Interviewer: The target is a RutC family protein from Smittium culicis, possibly just one domain, and the binder is a nanobody.

Target: MSSIQEVQVPNFPVGQAPYSRAIKAGETVYVSGQLAFDLNTNEFVNGDIVEQTNLCILNVKRVVEAAGSSLDKVVKVTVFLADINDWPAMNVEYAKHFLKPAPARSAFQVAALPFGAKIEMECIAVTN

Starting binder: QVQLVETGGGLVQPGGSLRLSCAASGFTFSAKDMGWARQVPGKGLEWVSYISDEGLVAYQDSVKGRFTISRDNAKSTVYLQMNSLKPEDTAVYYCATNTDGFPGVDAAESWGQGTQVTVSS

The two are predicted to dock like this:
């Protein structure tokens, strides 16, 4: 059996760009940065930090579930913020999705995000 | 050589519609994100719309609900359907290949020569 597989997410064609939405390697899933795209329309939602955090996490959830994992099996999250002052409001929304024991996390401000996004999130999950 | 050729511009009355096309060659079209930017008189270059190789789309707030981006990978062509046009939409419109997931004008890798859209009564 292959030890490295591209994760296929329902309703997304496989892209030709030089990255995958997620890679499953053995029992570990590596998820590319997710943004606040509407899960039904695939249109970017330019909402406030709370709405964008929610959608970002729901997109992470969709991807890890397609890989045979779940949010409670996420072990590492990296949060990219456009504005570090959004951290408290981001945290309130984040905590609704990631329950104890919470994943390891780094969060920091970046120079820019695509679409003028307020947040982008990547993660590592396990399938066992 | 990468080439992007825009067509479909013209003069239209307010409230009218135009469909822009961008024929692409010289690269693997299905693997590239594509976008539209415009040069508005007196305002500089601004992004208008983005479409990823996976079909994710984004729009500048001023055009949401009026403009629709689409792509046809079999024809190596990206489109911009522009409805309910306003005088403020008057610009030279450029097609671009963008860095994956980053639709700003600074992230564009290649540009076309542009097509003029003029909205005037």
């Amino acid at each position: 059996m292959s030890s490295i597989q591209e994760v296929q997410v329902p309703n997304f064609p496989v892209g030709q760009a030089p990255y995958s939405r997620a890679i499953k390697a053995g029992e570990t899933v590596y998820v590319s940065g997710q943004l606040a795209f509407d899960l039904n329309t695939n249109e970017f939602v330019n909402g406030d930090i709370v709405e964008q955090t929610n959608l970002c996490i729901l997109n992470v959830k969709r991807v890890v579930e397609a890989a045979g994992s779940s949010l409670d099996k996420v072990v590492k999250v990296t949060v990219f913020l456009a504005d570090i002052n959004d951290w408290p409001a981001m945290n309130v929304e984040y905590a609704k999705h990631f329950l104890k024991p919470a994943p390891a996390r780094s969060a920091f401000q970046v120079a820019a995000l695509p679409f003028g996004a307020k947040i982008e999130m990547e993660c590592i999950a396990v399938t066992n | 050589q990468v080439q992007l050729v825009e067509t479909g511009g013209g003069l239209v009355q307010p409230g009218g519609s135009l469909r822009l096309s961008c024929a692409a060659s010289g690269f693997t079209f299905s693997a590239k994100d594509m976008g539209w930017a415009r040069q508005v008189p007196g305002k500089g270059l601004e992004w208008v719309s983005y479409i990823s190789d996976e079909g994710l789309v984004a729009y500048q707030d001023s055009v949401k609900g009026r403009f629709t981006i689409s792509r046809d990978n079999a024809k190596s062509t990206v489109y911009l359907q522009m409805n309910s046009l306003k005088p403020e939409d008057t610009a030279v419109y450029y097609c671009a290949t963008n860095t994956d997931g980053f639709p700003g004008v600074d992230a564009a890798e290649s540009w076309g020569q542009g097509t003029q859209v003029t909205v005037s009564s």

Where is the site?

Designer: On target loops, around G15 to R21, F37 to N46 and A112 to F115. Numbering runs sequentially along each chain, not by an antibody scheme. All structures and outcomes here are predictions, untested by experiment.

Interviewer: Take E54V/L56Q in the binder's CDR2. E54 touches target G15 and forms a salt bridge with R21, while L56 rests on target F12, F37 and N42. Is the association less stable?

Designer: No, it is predicted to be more stable, and this becomes the running best. V54 lies against target F12 and P13, and Q56 keeps leucine's partners. Nonpolar packing may outweigh the lost salt bridge.

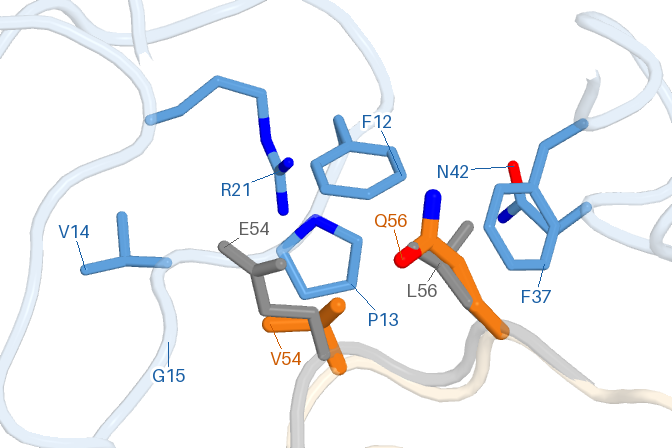
E54V/L56Q near target F12, P13, R21 and F37, with old side chains gray, new ones orange and target residues blue. Only one of the repeated predictions is pictured each time, with dashes for its possible hydrogen bonds; the description keeps to bonds found in a majority of the models.

Interviewer: In D53E/V54Y/Q56E/G101R, D53 hydrogen-bonds to the backbone of target Q16 and A17, V54 and Q56 sit as described, and CDR3's G101 grazes target P114 and F115. Should affinity rise?

Designer: No, a decrease is expected. E53 keeps the bonds, E56 pairs with target R21 and R101 meets F115. But Y54 shifts to target G15 and A17, and binder F102 loses target L113. The new contacts may not repay the lost packing.

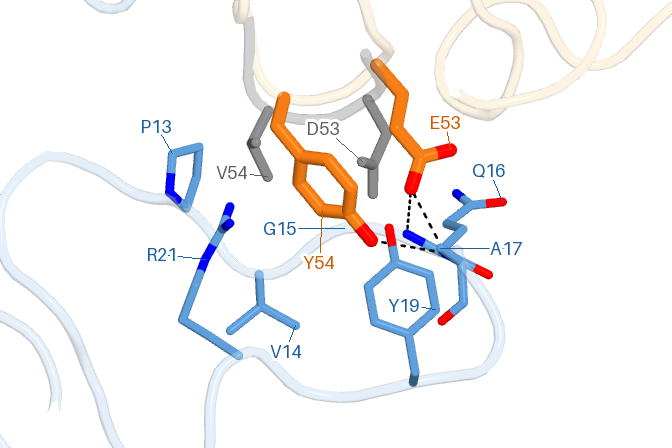
V54Y and D53E beside target P13 to A17.

Interviewer: With V57T/D100G, V57 touches target E43 and bonds backbone to backbone with N42 and F44, while D100 has no lasting contact. Does the target get a stronger partner?

Designer: Yes, a stronger one is predicted, and both swaps carry forward. T57 keeps the backbone bonds, and G100 brushes target P114. Binder P103 loses its packing on target F115, but G101 gains a backbone bond there, perhaps because glycine lets CDR3 bend closer.

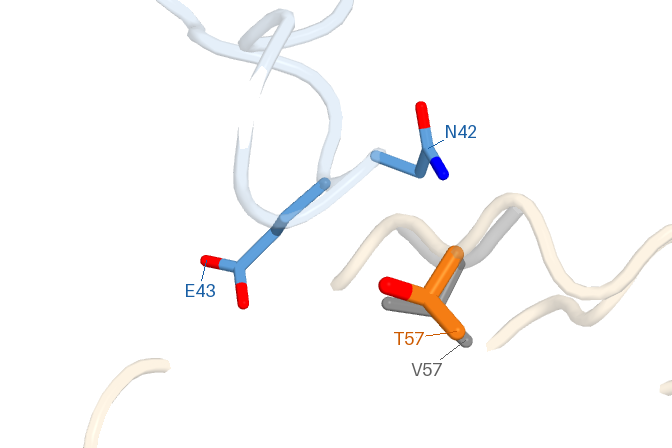
V57T beside target N42 and E43.

Interviewer: Binder A58 sits against target F115, and Y59 against E43. Does A58F/Y59S destabilize the association?

Designer: Yes, heavily, in the prediction. No reliable pose emerges, so crowding by phenylalanine is only a guess.

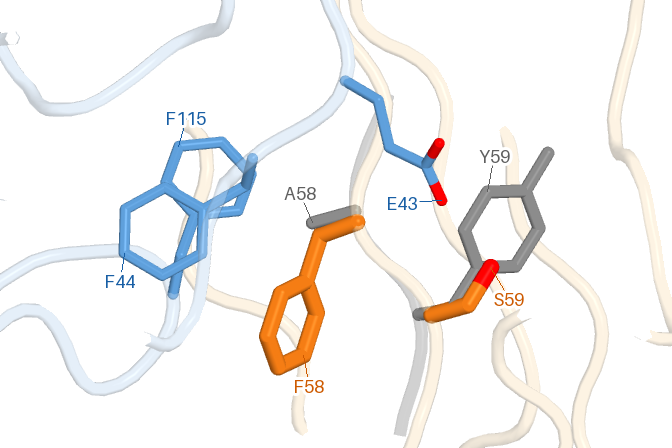
A58F/Y59S near target E43, F44 and F115.

Interviewer: A58L/F102E changes that alanine along with F102, which covers target A112, L113 and P114. Is higher affinity expected?

Designer: No, a large drop is. L58 touches target F44 and F115, but E102 holds no steady contact, and binder D53 loses its bond to target A17. A carboxylate probably suits that nonpolar patch poorly, though leucine may share the blame.

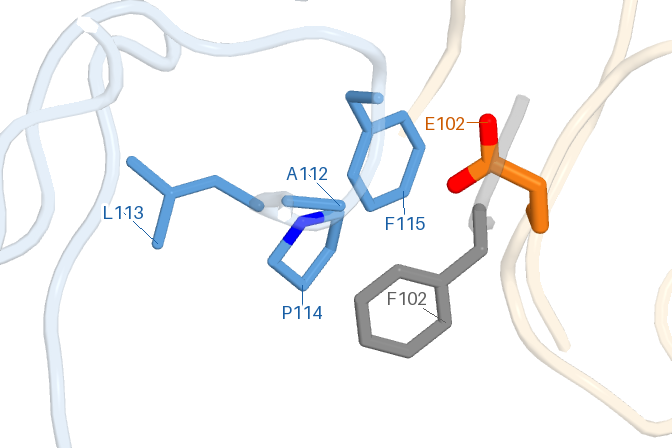
F102E beside target A112 to F115.

Interviewer: D53V/G100N replaces the aspartate bonding to target Q16 and A17, and the glycine skimming P114. Is this a stronger partner than the running best?

Designer: No, it is predicted to be far weaker, with no trustworthy placement. Valine's side chain cannot accept hydrogen bonds, and asparagine may restrict CDR3.

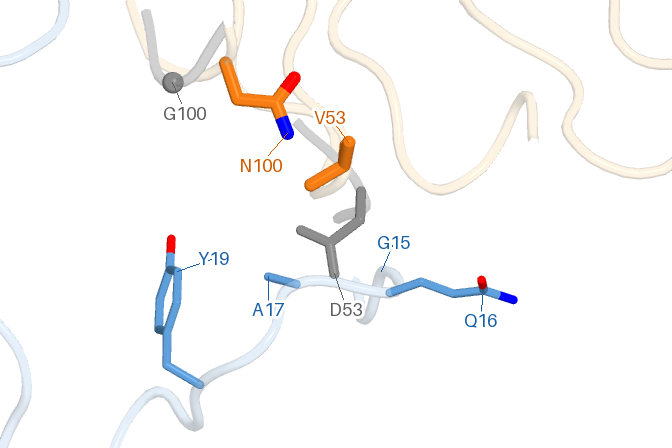
D53V/G100N, with target G15, Q16, A17 and Y19.

Interviewer: D53H/Q56W alters the same aspartate, plus the glutamine against target F12 and F37. Is the complex less stable?

Designer: Yes, much less, as modelled, and its arrangement is uncertain. Either ring might be too bulky.

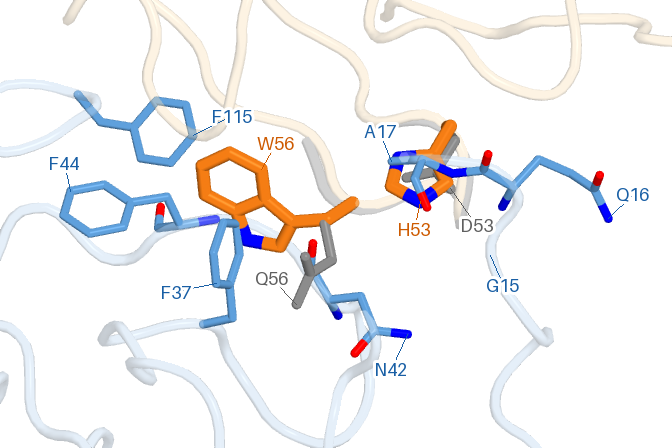
Q56W and D53H laid onto the earlier design's pose, near target Q16, A17 and F37.

Interviewer: In A31D/Y50Q/D53N/Q56N, CDR1's A31 touches target Q16, Y50 lies on target F115, and D53 and Q56 are as before. Should affinity increase?

Designer: No, a steep fall is expected. Without a dependable pose, contacts cannot explain it, though the design gives up both an aromatic ring and the charge at 53.

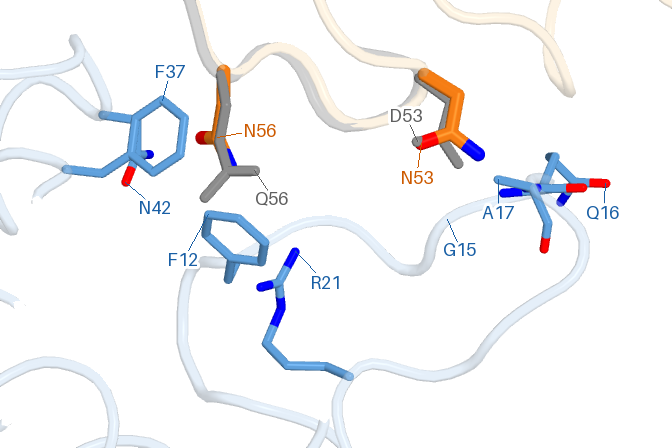
Q56N and D53N laid onto the earlier design's pose, near target F12, Q16, A17 and F37.

Interviewer: Y50A/D53S shortens the side chains meeting target F115 and the Q16–A17 backbone. Does that make a stronger partner?

Designer: No, a much weaker one is predicted, and its position is unresolved. Short side chains may fail to reach either spot.

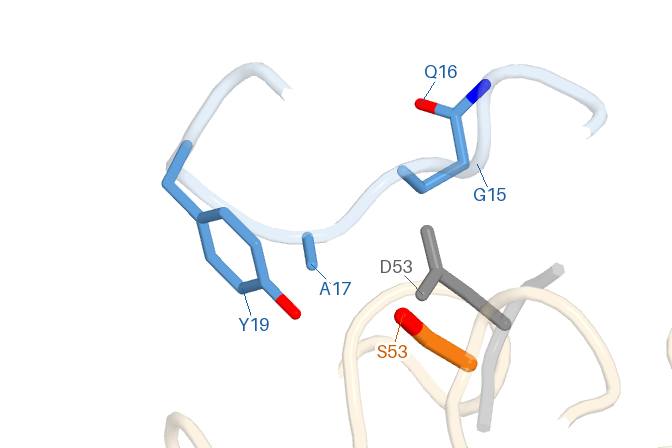
D53S beside target G15, Q16, A17 and Y19.

Interviewer: Binder A31 meets target Q16, and V54 meets F12 and P13. Does A31D/V54D make the association less stable?

Designer: Yes, predicted stability falls sharply, with no convincing pose. Burying a charge against phenylalanine and proline could be costly, but D31 may contribute too.

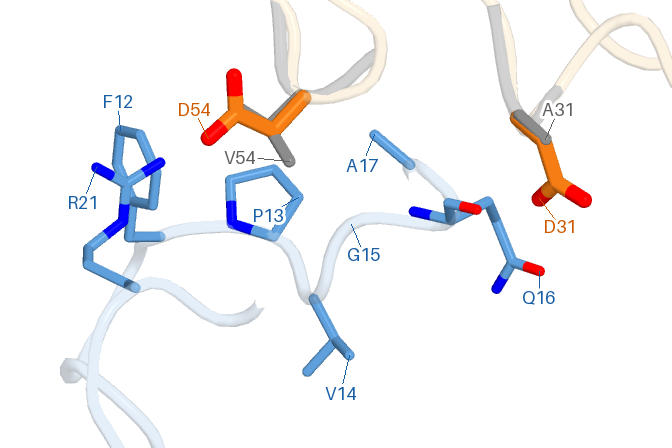
V54D and A31D laid onto the earlier design's pose, near target F12 to A17.

Interviewer: A58L/G101D changes two residues at target F115, one packing against it and one bonding to its backbone. Is an affinity gain expected?

Designer: No, a large loss is, and the binder cannot be placed with confidence. Both positions may need to stay small.

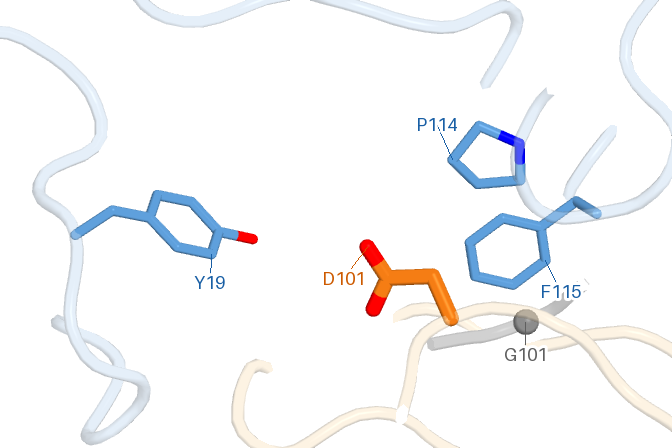
G101D near target Y19, P114 and F115.

Interviewer: In Q56L/E109D, Q56 touches target F12 and F37, while CDR3's E109 makes no steady contact. Does the target gain a stronger partner?

Designer: No, a weaker one is predicted. L56 adds target N42, binder P103 regains target F115, and D109 stays uninvolved. These contacts don't explain the decline.

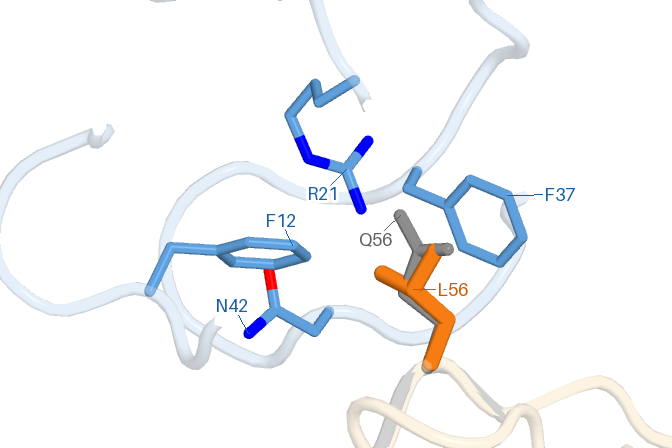
Q56L among target F12, R21, F37 and N42.

Interviewer: Consider S30T/Y50F/P103M/D106S. S30 grazes target Q16, Y50 lies on F115, P103 brushes L113 and G116, and D106 has no regular partner. Does stability drop?

Designer: No, it is predicted to rise, making this the running best. F50 stays on target F115 and M103 joins it, while T30 and S106 change little in contact. Methionine's flexible, nonpolar chain may cover the ring better, but no swap is isolated.

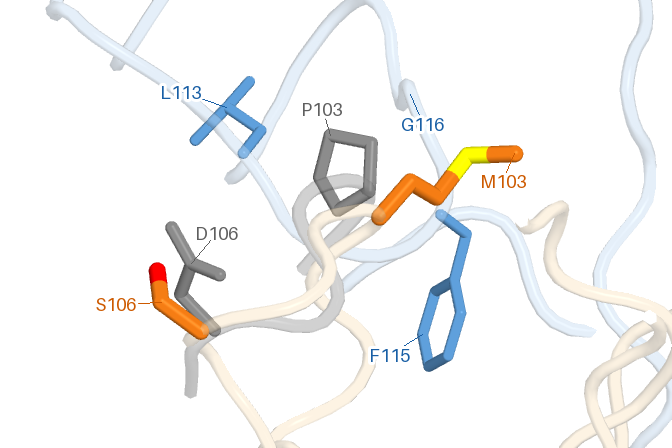
P103M and D106S, with target L113, F115 and G116.

Interviewer: A31G/Y59P replaces the residues resting on target Q16 and E43. Should affinity go up?

Designer: No, it is expected to fall. G31 only skims target Q16 and A17, while P59 still meets E43. The missing methyl may matter, or proline may strain the backbone.

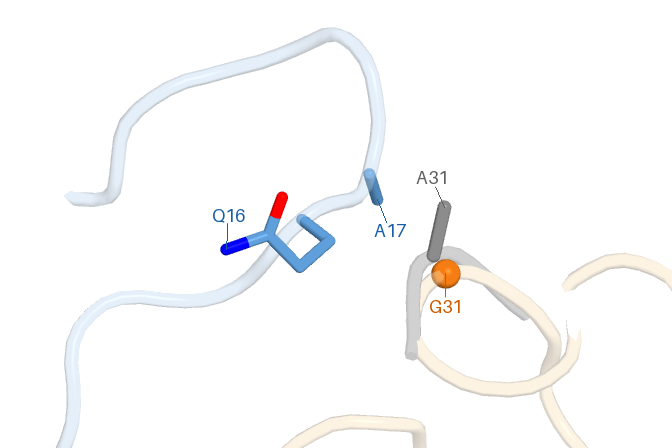
A31G beside target Q16 and A17.

Interviewer: D53 bonds to target Q16 and A17, and V54 nestles against F12 and P13. Does D53T/V54M give a stronger partner?

Designer: No, the prediction is far weaker. T53 touches target A17 without those bonds, and M54 moves to target Y19. Losing both anchors probably explains it.

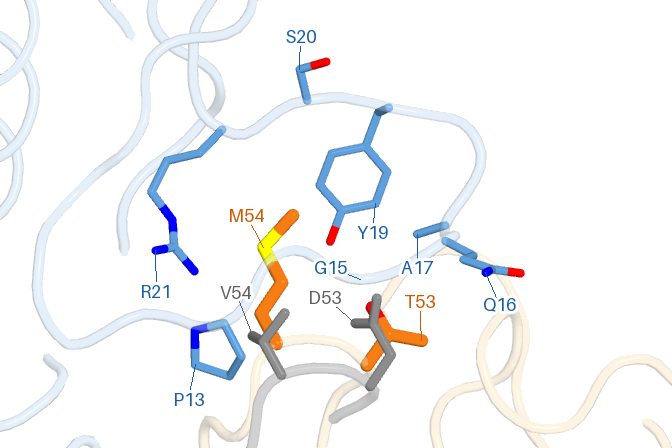
V54M and D53T near target P13, Q16, A17 and Y19.

Interviewer: Which design comes out best overall?

Designer: The one carrying S30T/Y50F/E54V/L56Q/V57T/D100G/P103M/D106S. It is predicted to bind far better than the start, with a confidently modelled interface.

Its sequence: QVQLVETGGGLVQPGGSLRLSCAASGFTFTAKDMGWARQVPGKGLEWVSFISDVGQTAYQDSVKGRFTISRDNAKSTVYLQMNSLKPEDTAVYYCATNTGGFMGVSAAESWGQGTQVTVSS

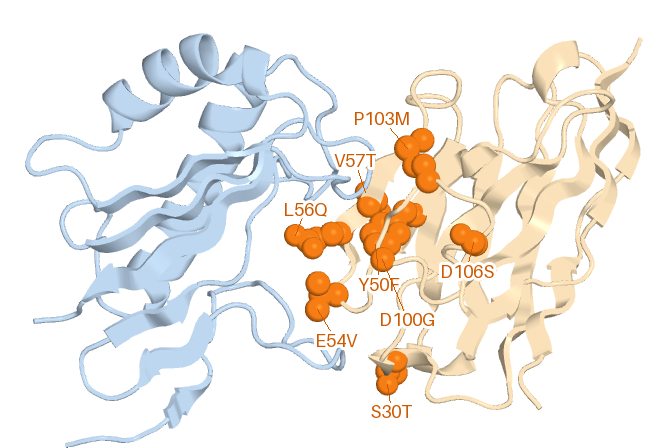
The final complex, with the target pale blue, the binder pale orange and side chains that differ from the start as orange spheres.

Interviewer: What does this target want from a binder?

Designer: The predictions favor nonpolar cover for target A112 to F115, supplied by binder F50, F102 and M103, with small A58 and G101 close to F115 and a flexible G100 nearby. They favor aspartate at binder 53 for the target's Q16–A17 backbone, compact valine at 54 for F12 and P13, and glutamine at 56 for F12 and F37. Binder T57 pairs with the target backbone at N42 and F44, while binder A31, Y59 and D61 meet target Q16, E43 and N46 respectively.

They disfavor replacing D53, adding bulk at 58, putting charge at 54, 101 or 102, and trading packing for a salt bridge to target R21. Every design changes several residues, so each single preference remains an inference.